Interviewer: The target is a GIY-YIG domain-containing protein from Archaea: MEPQSNCPGIYTLVLYMSRAQEMQIGSLGVLGFEPGYYSYTGSARGPGGLKRVDRHIQVLLGQKKTRRWHIDYLLPHTSLLQAFVTRTTLNLECQIAASIGERLEPIRGFGCTDCRCISHLHYSDDLPGMLEAVGQAHHEHGSDM

The starting design is a 63-residue minibinder: QKEKLFLEVAKYMLKIQKKYPNKFIFYFEGGETIVIFYDEKKKKLKKKKVSSKEIISYLKKLL

The predicted pose of the binder on its target:
């Protein structure tokens, strides 16, 4: 019987885009992005989600040049405003992303290479609305916030 | 209450990102805010835990 691992977590990055721009997003091709706020939901494999978020910060700062995931192409063109983390053993990444999508516009197909979700990236021009949607999604699926 | 704190932090963070682009990065984990900044001399990220009671005061000092 294998031992239970440390609980992985689900995180959502709230990003700010200061200007409209187009960019190559891996296999999705060239996508256009409006100025405003974006939420990206992913899962963390290390304790507390912190290690995966550290990698995102390294990509954002230009300290890591590897482009493995769709988000790696987007991060260098954004500012990270806030990250939300829910500790859980459950695979809730798609459920949290879907809850956010009930309120916010999806960037369809973004971050969906290994799942059937509509998107892991959502857009709003309304910061209070963005934070409410992300916060409620994490509250509904994680009680430790 | 947490949503109000998140919004206030984000508003300060927008001002900080204008003044110091990508010098400071903030995220919330486990009831605490983690402030991350890049130390140019050491070429590495530095982290500091700041309580929710202190985070707004801390952010104001950066502006």
């Amino acid at each position: 019987m294998e031992p239970q691992s440390n609980c992985p977590g689900i995180y959502t990055l709230v990003l700010y885009m200061s200007r409209a721009q187009e960019m190559q997003i891996g296999s999705l091709g060239v996508l256009g992005f409006e100025p405003g706020y974006y939420s990206y939901t992913g899962s963390a494999r290390g304790p507390g989600g912190l290690k995966r978020v550290d990698r995102h910060i390294q990509v954002l700062l230009g300290q890591k040049k590897t482009r493995r995931w769709h988000i790696d192409y987007l991060l260098p063109h954004t500012s990270l405003l806030q990250a939300f983390v829910t500790r859980t053993t459950l695979n809730l990444e798609c459920q949290i992303a879907a809850s956010i999508g009930e309120r916010l516009e999806p960037i369809r197909g973004f971050g969906c290479t290994d799942c059937r979700c509509i998107s892991h990236l959502h857009y709003s021009d309304d910061l209070p609305g963005m934070l409410e949607a992300v916060g409620q999604a994490h509250h509904e699926h994680g009680s430790d916030m | 209450q947490k949503e109000k704190l998140f919004l206030e932090v984000a508003k300060y963070m927008l001002k900080i990102q204008k003044k110091y682009p990508n010098k400071f990065i903030f995220y919330f984990e486990g009831g605490e805010t983690i402030v991350i900044f890049y130390d140019e001399k050491k070429k590495k990220l530095k982290k500091k835990k700041v309580s929710s009671k202190e985070i707004i005061s801390y952010l104001k000092k950066l502006l």

Where do they meet?

Designer: The binder's first helix lies against target L81, F84, L127, P128 and L131. Its first strand pairs with the target strand around A83, and its sheet covers the target helix bearing D54, I57 and L61. All structures and outcomes here are computed predictions, not measurements.

Interviewer: Binder N22, in a loop, rests on target L60. Does the N22S mutant retain less affinity than the parent, our best design so far?

Designer: No, predicted affinity is about the same. Serine only grazes target L61, and binder F28 loses its backbone hydrogen bond to target A83. The loop contact seems dispensable. Only improvements are carried forward, so the parent stays.

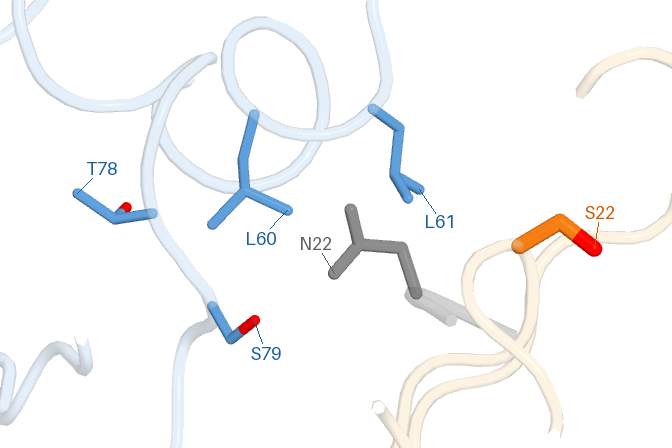
Binder N22S near target L60 and L61, with the old side chain gray, the new one orange and target residues blue. Here and below, any dashes link polar atoms that lie close in one sampled model; the text goes by what most predictions agree on, which may be fewer bonds.

Interviewer: Binder L7, in the helix, contacts target L127, P128 and L131, while binder E29, in the first strand, forms a salt bridge with target R87. Would L7V with E29D strengthen the grip?

Designer: No, modelled binding stays roughly where it was. Valine keeps target P128 and L131, aspartate keeps the bridge, and binder L14 picks up target L127. The shorter residues apparently do much the same jobs.

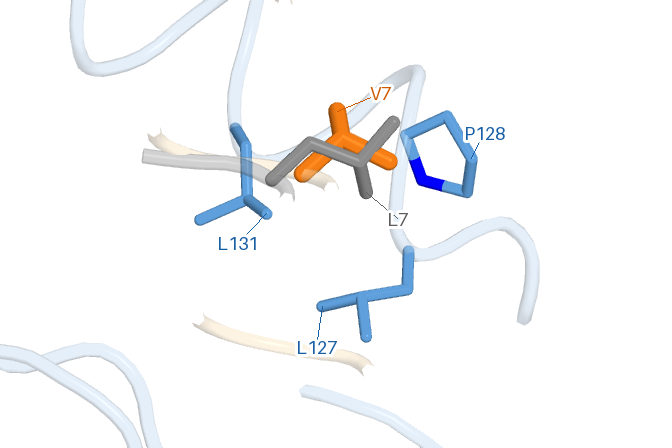
Binder L7V beside target L127, P128 and L131.

Interviewer: The binder's helical E3 just brushes target E132 and Q136. Does E3D undermine what the parent does well?

Designer: No, it keeps pace in the predictions. Aspartate makes no lasting contact, but there was probably little to lose.

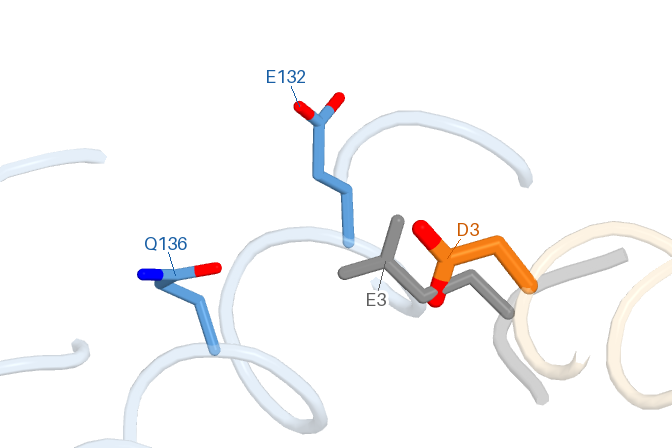
Binder E3D near target E132 and Q136.

Interviewer: Binder F28, in the first strand, shares a backbone hydrogen bond with target A83. Does F28Y weaken or strengthen the grip?

Designer: Neither, the predicted grip is essentially unchanged. Tyrosine only skims target A83, and binder F6 loses its backbone hydrogen bond to target Q82. The contacts don't explain why these losses are tolerated.

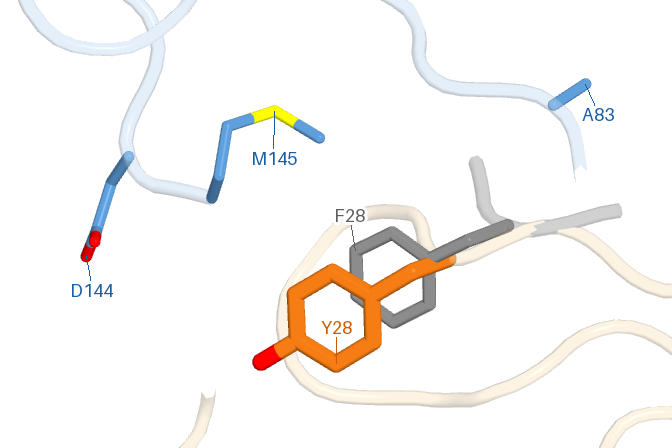
Binder F28Y with target A83, D144 and M145.

Interviewer: Early in the helix, binder K2 lightly touches target M145, and binder E3 grazes target E132 and Q136. Does K2L with E3Q improve on the parent?

Designer: No, computed binding is on a par. Leucine finds no consistent partner, and glutamine keeps the same faint contacts, suggesting that this end contributes little.

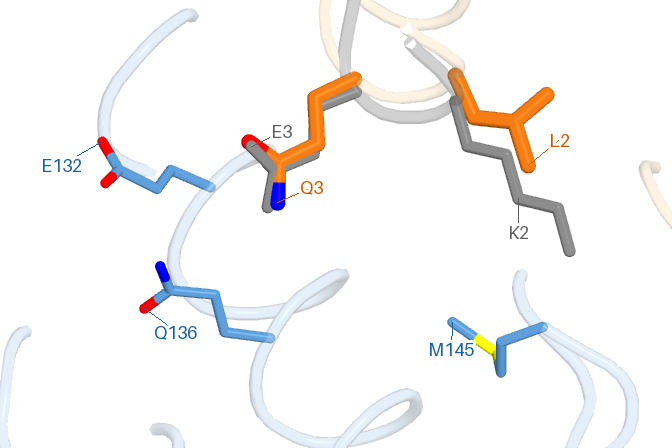
Binder K2L and E3Q near target E132, Q136 and M145.

Interviewer: Binder K47, in the third strand, makes a salt bridge with target D54. Is binding preserved, improved or reduced following K47L?

Designer: Preserved, according to the prediction. Leucine settles against target P3, so a nonpolar contact may offset the lost charge pair.

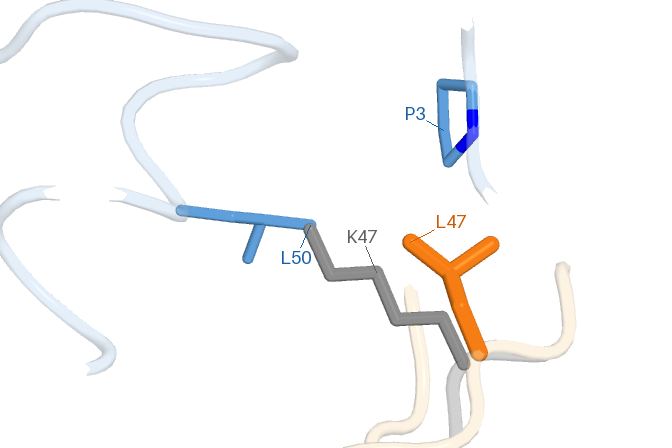
Binder K47L near target P3 and L50, with the old binder laid onto the new pose.

Interviewer: Binder M13, in the helix, contacts target L81, and binder I25, in the first strand, sits against target I57 and L80. Does the mutant with M13A and I25W retain less affinity?

Designer: No, it is predicted to hold far more, and becomes the parent. Tryptophan keeps target I57 and L80 and adds L61, while alanine hardly reaches target L81. Binder K47 also gains contacts with target P3 and S5. The broad ring plausibly fills the hydrophobic space between the target's helix and strand, though neither mutation is tested alone.

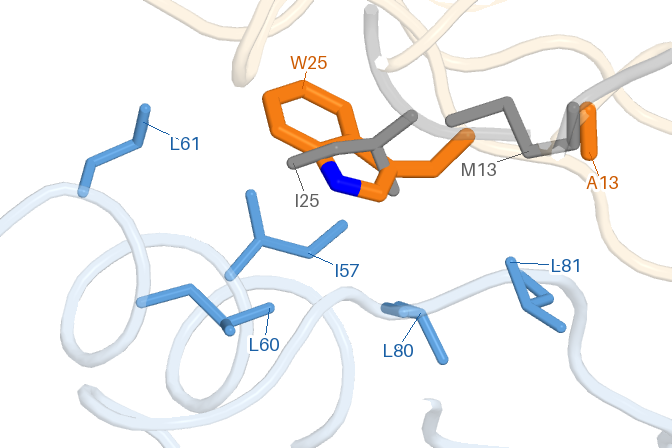
Binder I25W and M13A with target I57, L61, L80 and L81.

Interviewer: In this parent, binder F28 touches target Q82 and F84 and has backbone hydrogen bonds with target A83 and V85. Would F28P strengthen the grip?

Designer: No, it weakens the modelled grip. Only the contact with target Q82 survives there. Proline lacks an amide hydrogen and restricts the backbone, so it probably disrupts strand pairing as well as removing the aromatic ring.

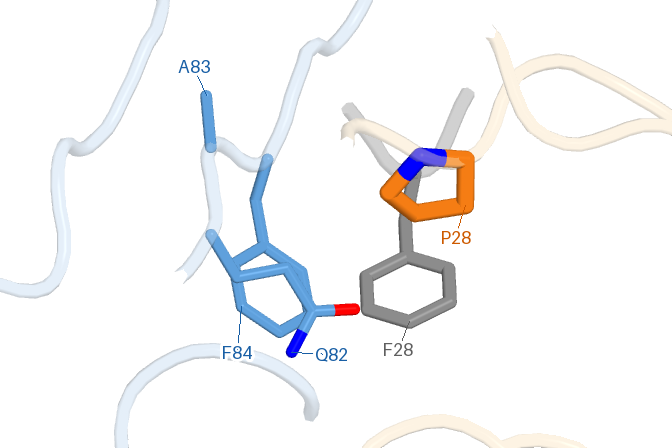
Binder F28P beside target Q82, A83 and F84.

Interviewer: The binder's helical F6 lies against target F84 and L131, and its backbone bonds to target Q82. Does F6G undermine the parent?

Designer: Yes, predicted binding falls sharply. Glycine keeps the hydrogen bond but loses both hydrophobic contacts. The ring looks like an anchor, and glycine may also loosen the helix.

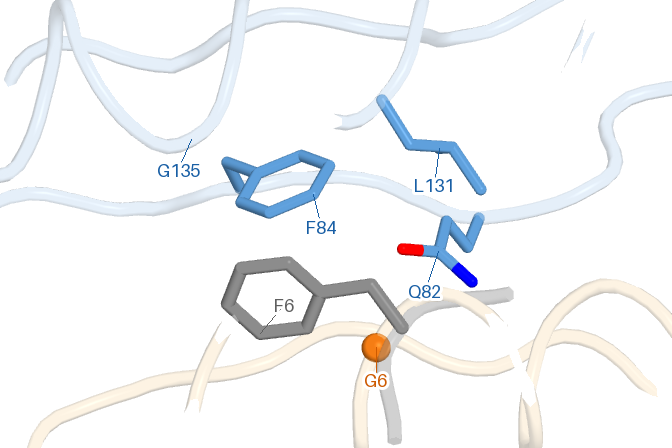
Binder F6G with target Q82, F84 and L131.

Interviewer: Binder I36, in the second strand, touches target I57, and binder L45, in the third, touches target D54 and I57. Does I36F with L45K improve on the parent?

Designer: No, computed binding declines. Phenylalanine has no stable contact. Lysine forms a salt bridge with target D54, but binder K47 loses its own. Both mutated positions let go of target I57, a likely cost, though I can't separate their effects.

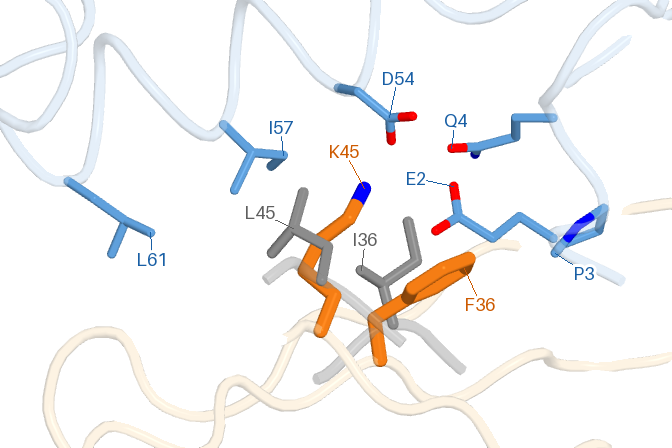
Binder I36F and L45K near target D54, I57 and L61.

Interviewer: Binder A10, in the helix, only brushes target Q82, L127 and L131. Is binding preserved, improved or reduced following A10I?

Designer: Greatly reduced in the prediction. The mutant can't be placed reliably, so its contacts are unknown. My inference is that the helix sits too close to the target here for a branched side chain.

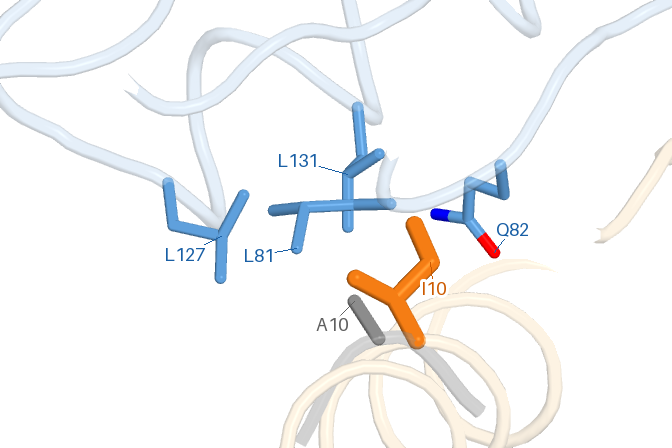
Binder A10I laid onto the parent's pose, near target L81, Q82, L127 and L131.

Interviewer: Take that same alanine and binder W25, which contacts target I57, L61 and L80. Does the mutant with A10N and W25M retain less affinity?

Designer: Yes, far less is expected, and again no trustworthy arrangement emerges. Asparagine may crowd a tight spot with a polar group, methionine may cover less than the ring, or both.

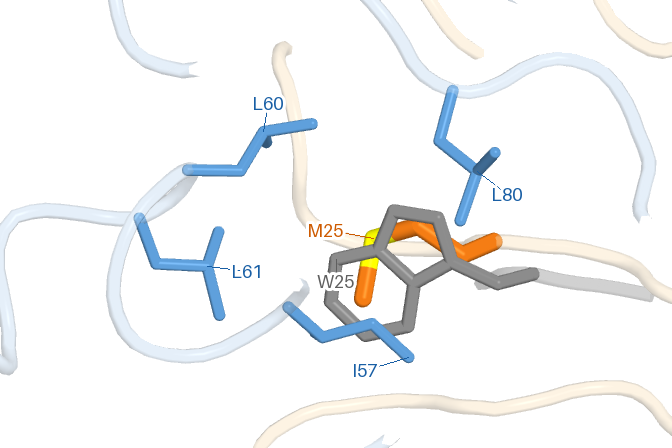
Binder W25M with target I57, L60, L61 and L80.

Interviewer: Binder L45 rests against target D54 and I57. Would L45I strengthen the grip?

Designer: No, predicted binding stays about level. Isoleucine contacts target I57 and L61, while binder N22 loses its contact with the latter. Either aliphatic side chain seems adequate to cover this patch.

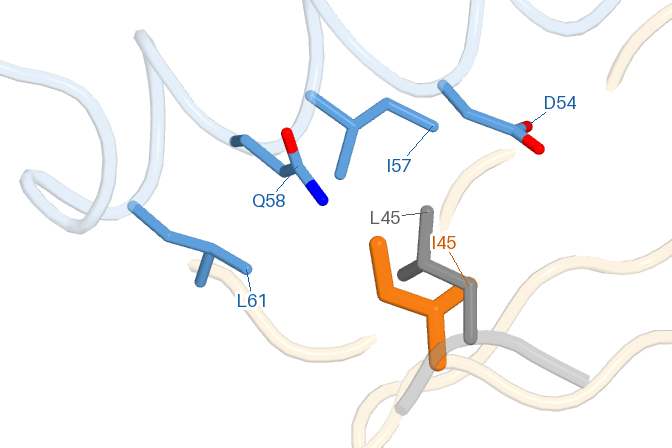
Binder L45I near target D54, I57 and L61.

Interviewer: Binder E29 lies against target V85 and R87, with a salt bridge to the arginine. Does E29P undermine the parent?

Designer: Yes, it undermines modelled binding. Proline loses target R87 and scarcely meets V85. Its constrained backbone probably suits this strand poorly too.

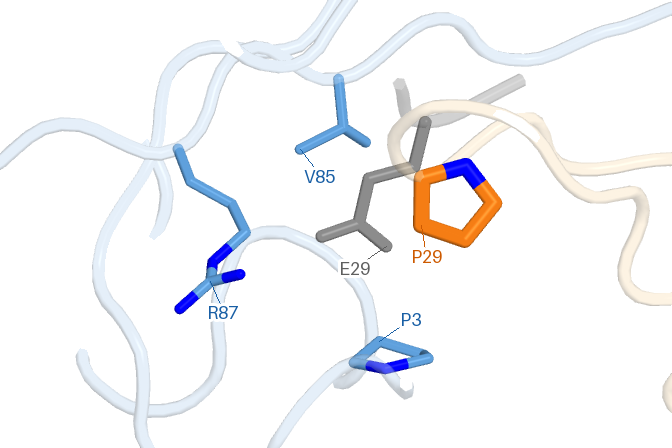
Binder E29P near target P3, V85 and R87.

Interviewer: Starting from that same glutamate and its contacts, does E29I weaken or strengthen the grip?

Designer: It strengthens the predicted grip, and this mutant becomes the parent. Isoleucine still contacts target V85 and R87, without the salt bridge. Beta-branched residues favor strands, and this one may suit the valine and the arginine's hydrocarbon stem better than a charge does.

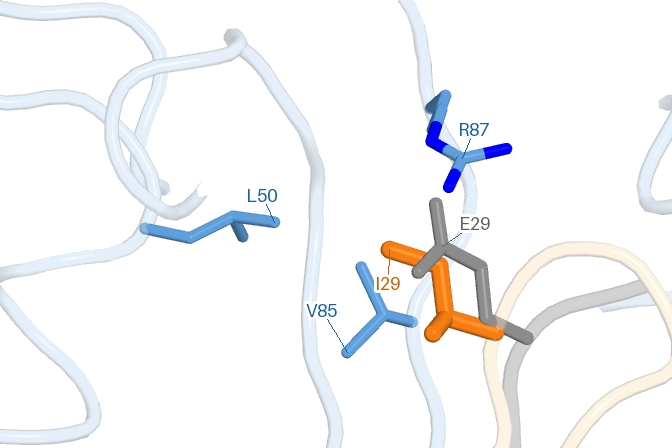
Binder E29I with target L50, V85 and R87.

Interviewer: Binder I29 now sits against target V85 and R87. Does I29S improve on this parent?

Designer: No, computed binding declines. Serine touches target V85 and hydrogen-bonds to R87, while binder Y27 loses contacts with target V53 and D54. A small polar group apparently can't replace isoleucine's nonpolar bulk.

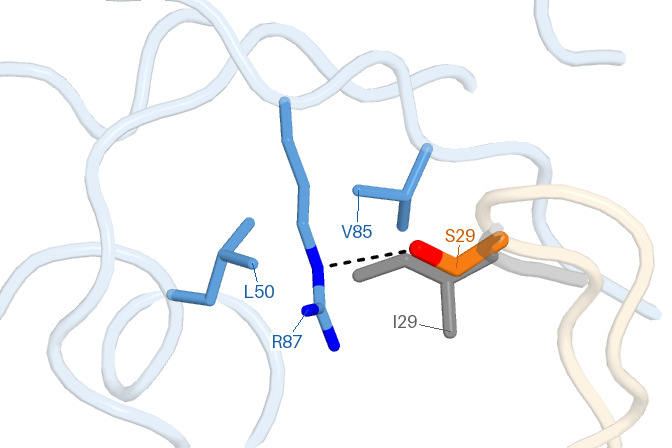
Binder I29S with target L50, V85 and R87.

Interviewer: Binder Y27, in the first strand, touches target V53, I57 and A83 and hydrogen-bonds to target D54. Is binding preserved, improved or reduced following Y27V?

Designer: Improved in the prediction, so the mutation is kept. Valine retains only target A83, and binder Y38 loses target L61, so the contacts don't explain the gain. Perhaps valine steadies the strand or fits with less strain.

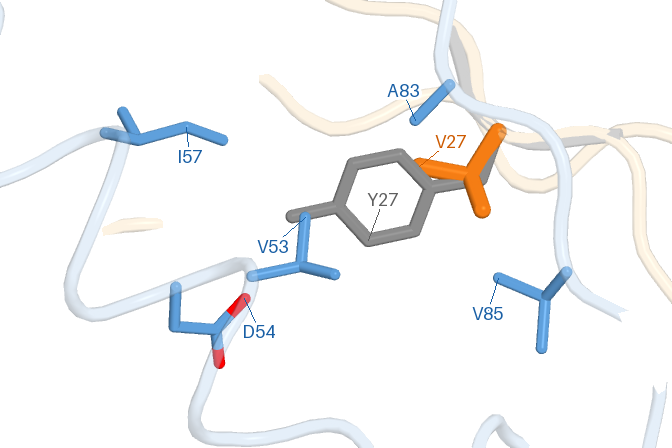
Binder Y27V near target V53, D54, I57 and A83.

Interviewer: Which design is best overall?

Designer: The one carrying M13A, I25W, Y27V and E29I: QKEKLFLEVAKYALKIQKKYPNKFWFVFIGGETIVIFYDEKKKKLKKKKVSSKEIISYLKKLL

It is predicted to bind far better than the starting design, and its interface is modelled with confidence.

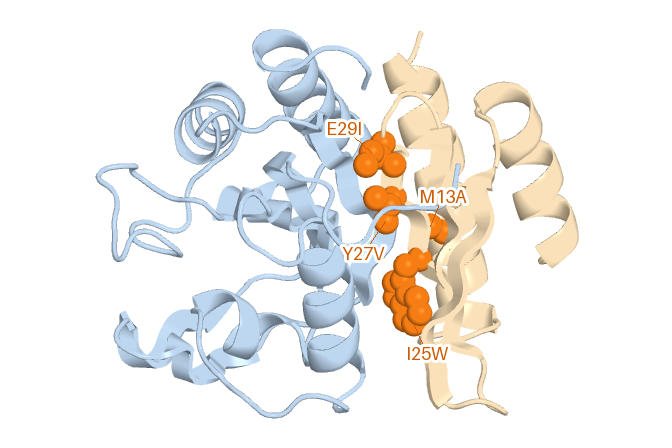
The whole final complex, with the target pale blue, the binder pale orange and side chains that differ from the start as orange spheres.

Interviewer: What does this target want from a binder?

Designer: The predictions favor a paired strand flanked by hydrophobic contacts. The backbones of binder F26 and F28 bond to target A83, with binder F28 also bonding to target V85. Along that binder strand, they favor compact valine at 27 and isoleucine at 29, against target V85 and R87. Tryptophan at 25 spans target I57, L61 and L80, although its gain comes together with M13A.

On the binder's helix, they favor aromatic F6 against target F84 and L131, and a residue as small as alanine at 10. Aliphatic residues at binder 36 and 45 keep target I57 covered. Binder positions 2, 3, 7, 22 and 47 tolerate the mutations tried, without gain.

They disfavor proline at binder 28 or 29, serine in place of I29, glycine at 6, added bulk at 10, and the pairing of I36F with L45K.